The target is a STAS domain-containing protein from Neisseriaceae: MQSEIRDNIVYVAGEVSVQTVNQAALAQFTQQCRQPEIHAVDLSQITRADSACLSLLLTALRQKAQGSLKIHNLPASVRDLAQLYEIEEWITA

The starting binder is a nanobody, numbered sequentially: QLQLVESGGGLVQAGGSMRLSCAASRNLGDYLNGWHRQAPGKQRELVAKILFFLTKLADSVKGRFTISRDNTKNTVYLQMNSLKVEDTAVYYCAALNFLRREKYWGQGTQVTVSS

Backbone model:
């Protein structure tokens, strides 16, 4: 997975899975989300996602006040997982 | 593997207060925790859930119940105030791990609210 800041949005690209969310990728993503001007994460360029994507998004939410971070272009498969684990309202709010 | 033990239930007068505790056998840092309840002849329903600083309460208990977690004691609490007869149920603690896709339940504690 790769993540970068463009126009005050953190863009995530590639596969977001248990195989690709390593310590370095998570640390970089966390640092990017921590920046005070960041209020959105965009997932439009993800090619594959599993439950590790939920862990990634929850990490982003932990960096911000409740309701101050938006998730753009949430993949349907990740939305379905969020529903299964009963956390959809925290991901989509 | 994860064990959950509820305590604090019993008999209470309507309008009273009660605090339920759910002790976990290990650290709850990565778990979504919840309290559910089941009244006789009804389906089990979510009462409250907590993940990090994120909390959600069922509409029927908003303003009366509070969920909290003490990570140093591996314990989840449900503070119940202004209790009503309709709050009478068996209350179950739950813990869900997203990465392992594992959900654990306690055995439940009875709460009885008398008028």
């Amino acid at each position: 997975m790769q993540s970068e800041i463009r126009d005050n949005i953190v863009y995530v690209a590639g596969e977001v899975s248990v195989q690709t969310v390593n310590q370095a990728a998570l640390a970089q993503f966390t640092q990017q989300c921590r920046q005070p001007e960041i209020h959105a994460v965009d997932l439009s360029q993800i090619t594959r996602a599993d439950s590790a994507c939920l862990s990634l998004l929850l990490t982003a939410l932990r960096q911000k006040a409740q309701g101050s971070l938006k998730i753009h272009n949430l993949p349907a498969s990740v939305r379905d997982l969020a529903q299964l684990y009963e956390i959809e309202e925290w991901i989509t709010a | 593997q994860l064990q959950l033990v509820e305590s604090g239930g019993g008999l209470v007068q309507a309008g009273g207060s009660m605090r339920l505790s759910c002790a976990a056998s290990r650290n709850l840092g990565d778990y979504l925790n919840g309290w559910h309840r089941q009244a006789p002849g009804k389906q089990r329903e979510l009462v409250a859930k907590i993940l990090f600083f994120l909390t959600k309460l069922a509409d029927s208990v908003k303003g009366r119940f509070t969920i909290s977690r003490d990570n140093t004691k591996n314990t989840v609490y449900l503070q119940m105030n202004s209790l009503k007869v309709e709050d009478t149920a068996v209350y179950y603690c739950a813990a869900l791990n997203f990465l392992r896709r594992e959900k654990y339940w306690g055995q439940g504690t009875q709460v009885t609210v008398s008028s």

All structures and outcomes here are model predictions, untested by experiment.

## Round 1: L51->M, L54->I, L96->F

The starting design is the first template, replaced only when a variant improves on it. In the binder's CDR2, L51 contacts target L58 and W90, and L54 contacts target Q66 and W90. In CDR3, L96 meets target Y85. After these substitutions, the binder is predicted to hold the target more loosely. No reliable pose emerges to explain why.

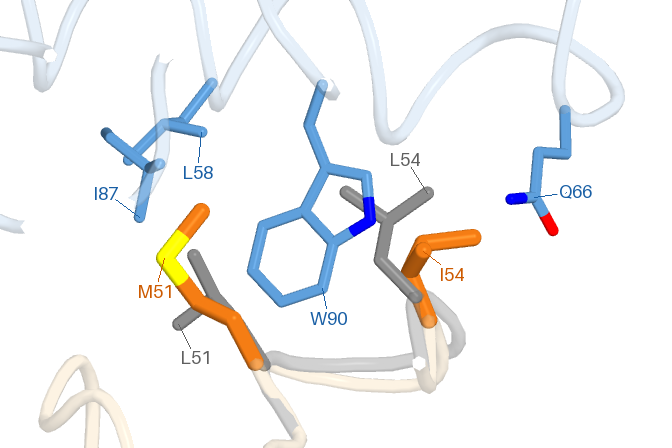
L51->M and L54->I overlaid on the template's pose, with old side chains gray, new ones orange, and target L58, Q66 and W90 blue. Each close-up shows one of several predicted models, with close polar atoms joined by dashes; the text counts only contacts that most of the models share.

## Round 2: L32->N, L96->V

L32 in CDR1 rests against target I87 and W90, and L96 against target Y85. The variant's predicted engagement fades. Its placement is uncertain, but both substitutions plausibly withdraw nonpolar surface from hydrophobic partners.

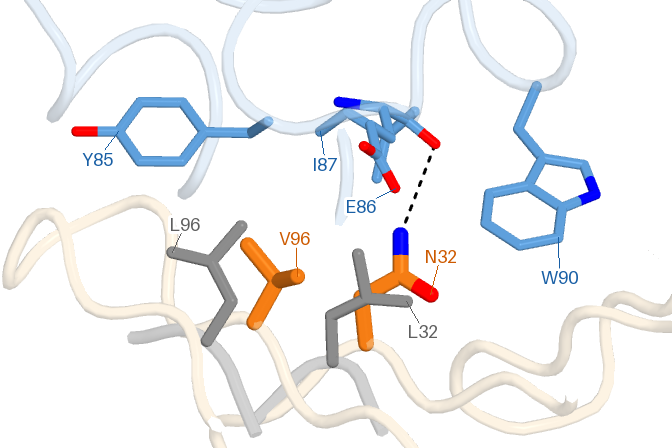
L32->N and L96->V beside target Y85, I87 and W90.

## Round 3: G29->D, L51->F, L54->M

G29 in CDR1 has no stable partner, while both leucines touch target W90. The substitutions are predicted to be highly beneficial, and this variant becomes the template.

F51 spans target L58, R62 and W90, M54 meets target L61 and W90, and D29 grazes target R62. Framework L46 also reaches target E86. The aromatic ring may fill the space between helical residues better than leucine, though its contribution is not isolated.

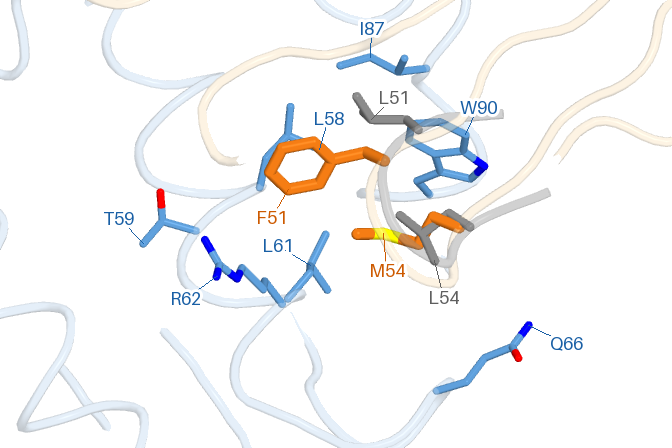
L51->F and L54->M among target L58, L61, R62 and W90.

## Round 4: F51->M, F52->V, F98->Q

F51 and F52 share target R62, while F98 in CDR3 covers target S51, L54, S55, L58, Y85 and I87. The modelled association deteriorates sharply. The binder docks differently, with V52 near target V18 and Q98 hydrogen-bonding to target S51. Losing three rings probably removes packing that supports the template's pose.

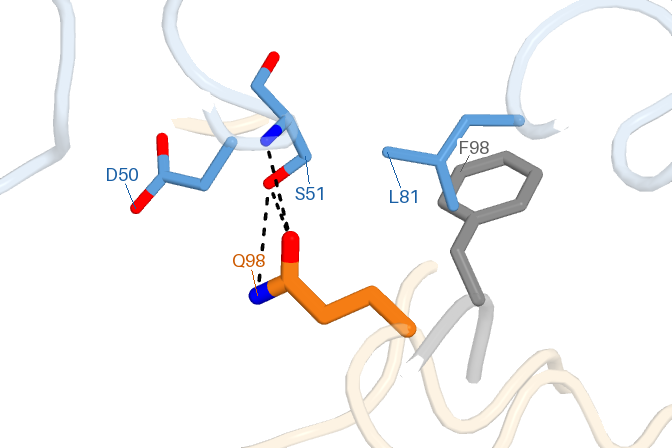
F98->Q near target D50, S51 and L81, with the old binder overlaid on the new pose.

## Round 5: D29->A, L99->S, K103->R

D29 grazes target R62. In CDR3, L99 lies against target V21 and A52, and K103 has no stable partner. In predicted binding, the variant falls far short of the template. The pose shifts, S99 hydrogen-bonds to target S51, and neither A29 nor R103 makes lasting contact. Serine is probably a poor replacement for leucine's nonpolar bulk.

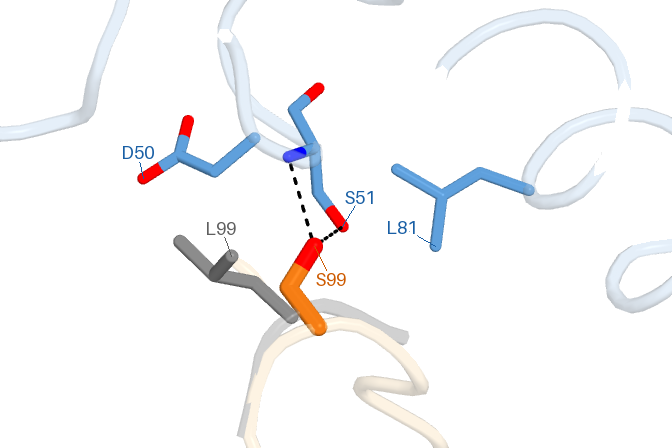
L99->S near target D50 and S51, with the old binder overlaid on the new pose.

## Round 6: D29->P, L32->G, M54->F

D29 sits by target R62, L32 touches target W90, and M54 touches target L61 and W90. Per the model, binding moves steeply downward. There is no dependable pose, but proline and glycine might disturb CDR1, and glycine leaves no side chain for packing.

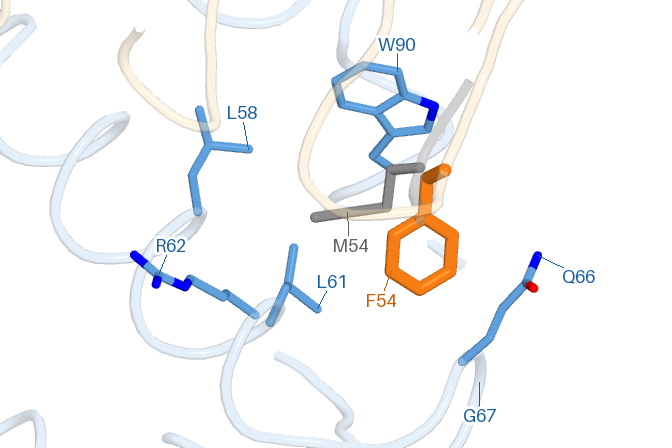
M54->F overlaid on the template's pose, near target L61, Q66 and W90.

## Round 7: F51->L, F53->G, K56->S

In CDR2, F51 spans target L58, R62 and W90, F53 meets target Q66, and K56 forms a salt bridge with target E89. The binder is predicted to hold on far more loosely. L51 misses target R62, G53 has no steady contact, and S56 hydrogen-bonds to target E89. Reduced aromatic packing is a plausible cause.

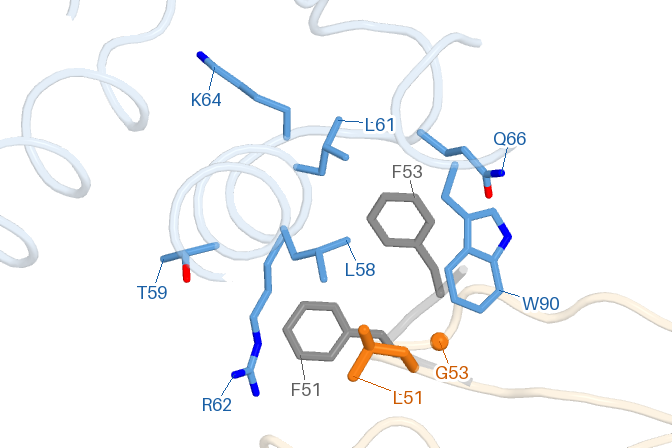
F51->L and F53->G beside target L58, R62, Q66 and W90.

## Round 8: F51->L, M54->Y, T55->I

All three original residues engage target W90, T55 through a backbone hydrogen bond. Computed engagement weakens. In a shifted pose, L51 retains only target W90, Y54 hydrogen-bonds to the backbone of target K64, and the I55 backbone bonds to target Q66. Less bulk at binder position 51 and more at 54 may unseat CDR2.

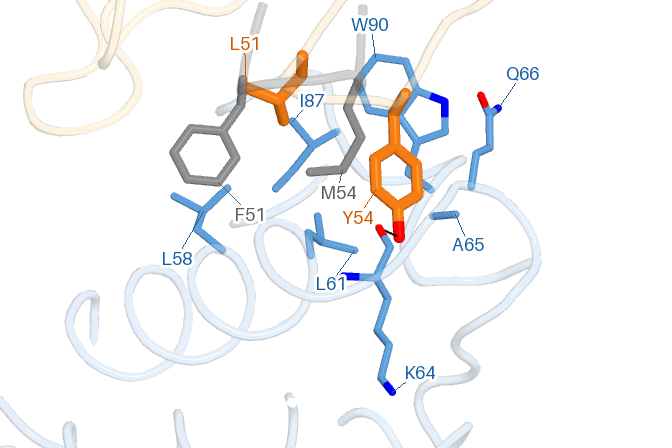
M54->Y and F51->L near target L61, K64, Q66 and W90.

## Round 9: L32->G, L99->D

L32 leans on target W90, and L99 on target V21 and A52. The pair is predicted to be strongly detrimental. No trustworthy pose results, but removing one hydrophobic side chain and putting a charge in place of another probably undermines both patches.

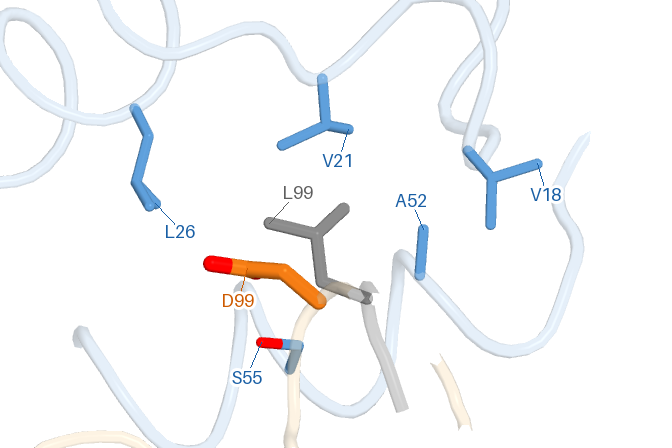
L99->D overlaid on the template's pose, near target V18, V21 and A52.

## Round 10: I50->W, F51->Y, F98->I

I50 in CDR2 brushes target W90, while F51 and F98 both border target L58. The modelled association holds, and the template stays.

W50 remains peripheral, and Y51 keeps the ring's packing while hydrogen-bonding to target R62. I98 covers less but retains target S51, L54 and Y85. Preserving an aromatic ring at binder position 51 and hydrophobic bulk at 98 may explain the tolerance.

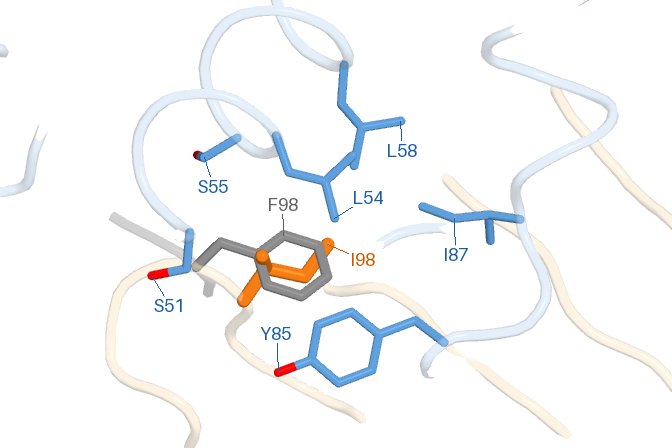
F98->I beside target S51, L54 and Y85.

## Round 11: F52->V, T55->N, F98->V

F52 lies along target R62, T55 bonds to target W90, and F98 covers the patch around target Y85. Predicted binding greatly underperforms the template's. The pose is unresolved, though the valines may be too short to replace the rings.

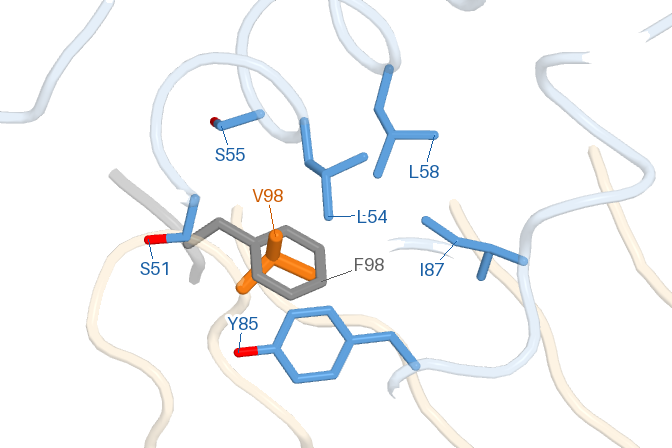
F98->V beside target L54, L58 and Y85.

## Round 12: F52->Y, M54->L, L99->Y

F52 contacts target R62, M54 target L61 and W90, and L99 target V21 and A52. Computed binding drops steeply. Yet binder L54 keeps methionine's partners, Y52 hydrogen-bonds to target R62, and Y99 bonds to the backbone of target V21 while losing target A52. The contacts explain little, although tyrosine may fit leucine's small nonpolar site poorly.

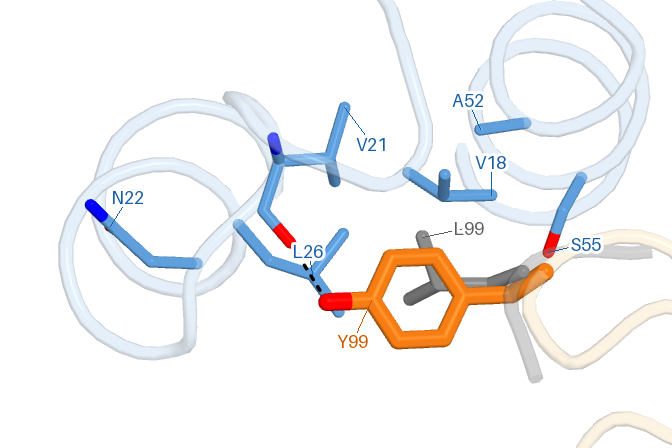
L99->Y near target V21, A52 and S55.

## Round 13: M54->L, T55->V, R101->E

M54 and T55 both engage target W90, and R101 in CDR3 touches target V18. The binder is predicted to hold on more tightly, so all three substitutions enter the template.

Binder L54 and E101 keep their predecessors' partners, V55 skims target W90, and K56 gains contact with that ring. These modest changes do not single out a cause. Leucine's acceptance here does suggest that the loss in round 12 comes from one or both tyrosines.

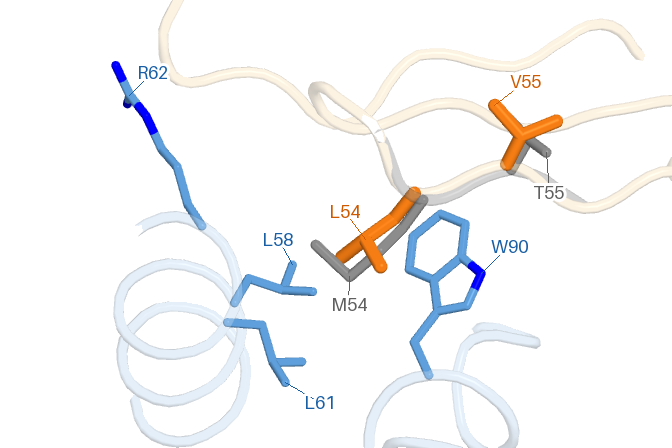
M54->L and T55->V beside target L61 and W90.

## Round 14: D29->L, F51->W, F98->L

D29 grazes target R62, F51 presses against it, and F98 reaches from target S51 to I87. Predicted engagement declines. L29 stays marginal, W51 bonds to the backbone of target L58 but loses target R62, and L98 loses target L58 and I87. E101 also approaches the like-charged target D50. Poorer packing and repulsion could both contribute.

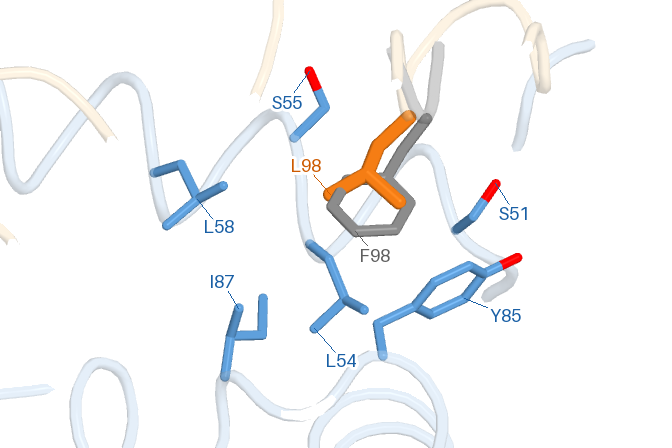
F98->L among target S51, L58, Y85 and I87.

## Round 15: L54->Y, V55->P

Binder L54 sits against target L61 and W90, and V55 lightly touches the latter. The substitutions are expected to be very harmful to binding. Y54 adds hydrogen bonds to the target backbone at L61 and K64, P55 stays marginal, and L46 loses target E86. Tyrosine's bulk or proline's rigidity may outweigh the new bonds.

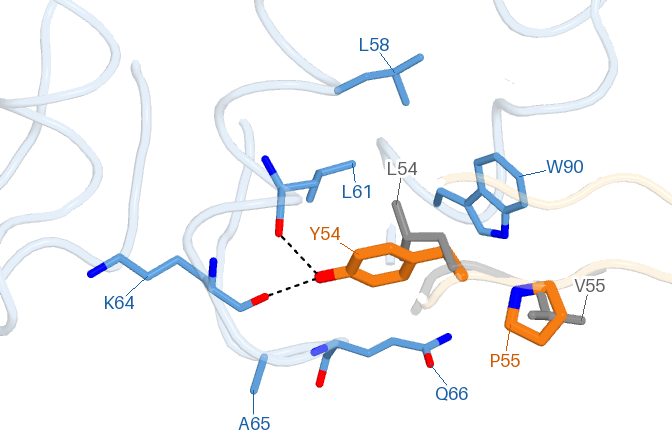
L54->Y and V55->P near target L61, K64 and W90.

## Round 16: F53->R, K56->S

F53 contacts target K64 and Q66, and K56 contacts target E89 and W90. The predicted association is about unchanged, so the template stays. R53 hydrogen-bonds to the target backbone at R62 and K64, while S56 bonds to target E89 and still touches target W90. Polar contacts may compensate for lost packing.

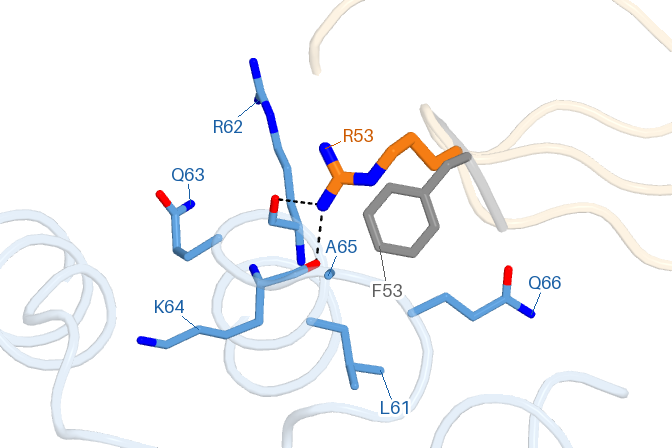
F53->R beside target R62, K64 and Q66.

## Round 17: D30->R, F51->S, L54->K

D30 in CDR1 brushes target R62, while binder F51 and L54 together cover target L58, L61 and W90. Modelled binding trails the template's by a wide margin. No pose is reliable, but serine and lysine are probably ill suited to this hydrophobic surface.

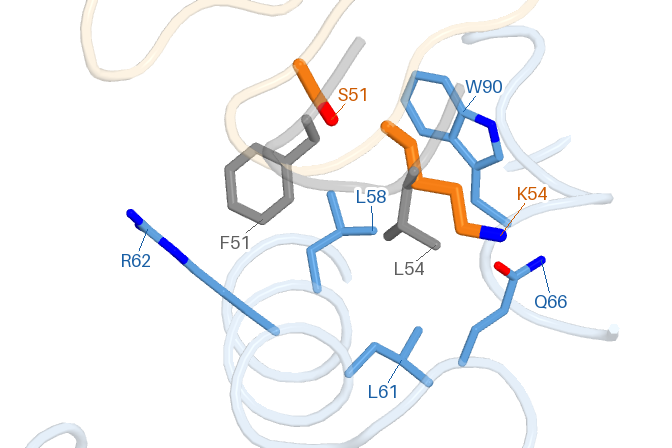
L54->K and F51->S near target L58, L61 and W90.

## Round 18: L96->W, K103->E

L96 touches target Y85, and K103 lacks a steady partner. Per the model, binding moves upward, and this variant becomes the template.

W96 rests on target Y85, which E103 just reaches. L32 gains target I87, although F98 gives up target L58 and I87. Tryptophan's broad ring may suit the target tyrosine better, but its effect cannot be separated from the charge reversal.

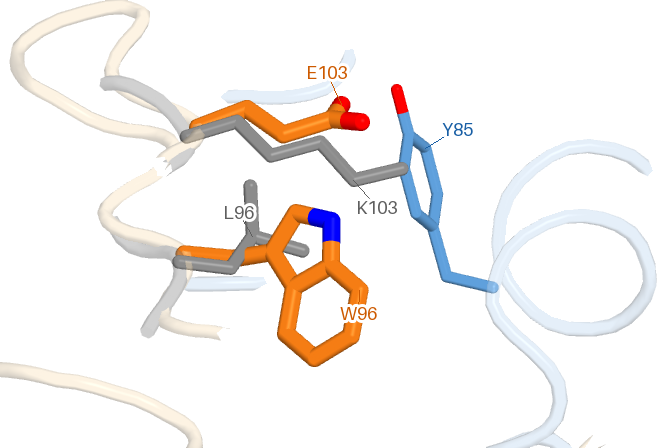
L96->W and K103->E beside target Y85.

## Round 19: L54->Y, V55->I, L99->D

Binder L54 meets target L61 and W90, the V55 backbone bonds to target W90, and L99 covers target V21, A52 and S55. The predicted hold becomes far looser. Y54 adds target Q66, but I55 loses the backbone bond and D99 only skims its neighbours. Placing a carboxylate at a nonpolar patch is probably costly, and tyrosine may add strain.

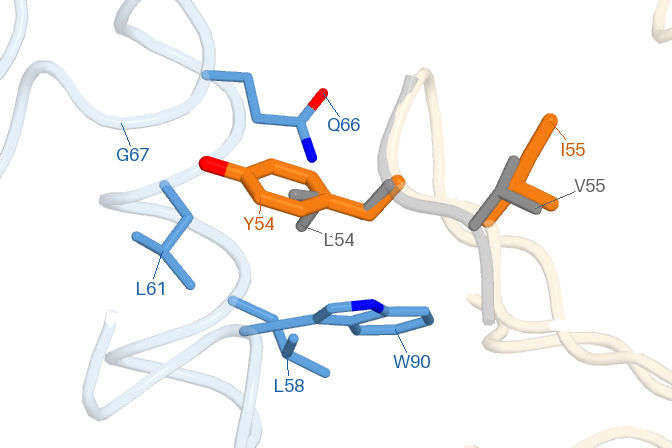
L54->Y and V55->I near target L61, Q66 and W90.

## What this target wants

The best predicted design comes from round 18 and ranks far above the start. It carries G29->D, L51->F, T55->V, L96->W, R101->E and K103->E: QLQLVESGGGLVQAGGSMRLSCAASRNLDDYLNGWHRQAPGKQRELVAKIFFFLVKLADSVKGRFTISRDNTKNTVYLQMNSLKVEDTAVYYCAAWNFLREEEYWGQGTQVTVSS

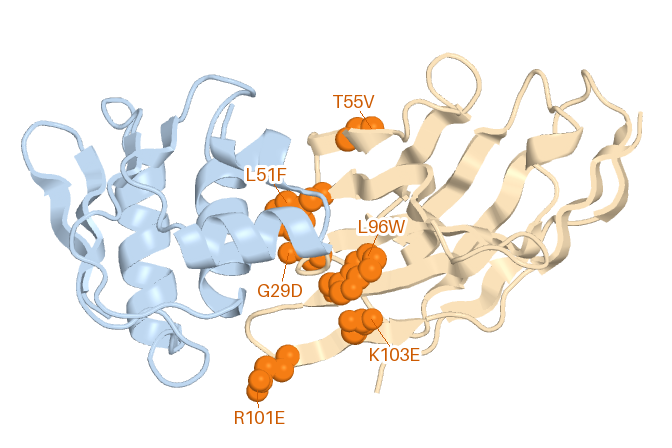
The final complex, with the target pale blue, the binder pale orange, and side chains that differ from the start as orange spheres.

The predictions favor hydrophobic cover over target L58, L61, I87 and W90. The binder supplies it with phenylalanine, or possibly tyrosine, at 51, leucine or methionine at 54, and leucine at 32. In CDR3, they favor tryptophan at 96 against target Y85, phenylalanine or perhaps isoleucine at 98, and leucine at 99 against target V21 and A52.

Around this core, F52 lies along target R62, D29 and K56 form salt bridges with target R62 and E89 respectively, and K49 hydrogen-bonds to the backbone of target Y85. Binder positions 53 and 56 appear to tolerate polar alternatives.

The predictions disfavor glycine or asparagine at binder position 32, nonaromatic residues or tryptophan at 51, valine or tyrosine at 52, aromatic residues or lysine at 54, and polar or charged residues at 99. Because the substitutions come in groups, each preference is an inference. Across the series, added hydrogen bonds seldom appear to repay lost hydrophobic fit.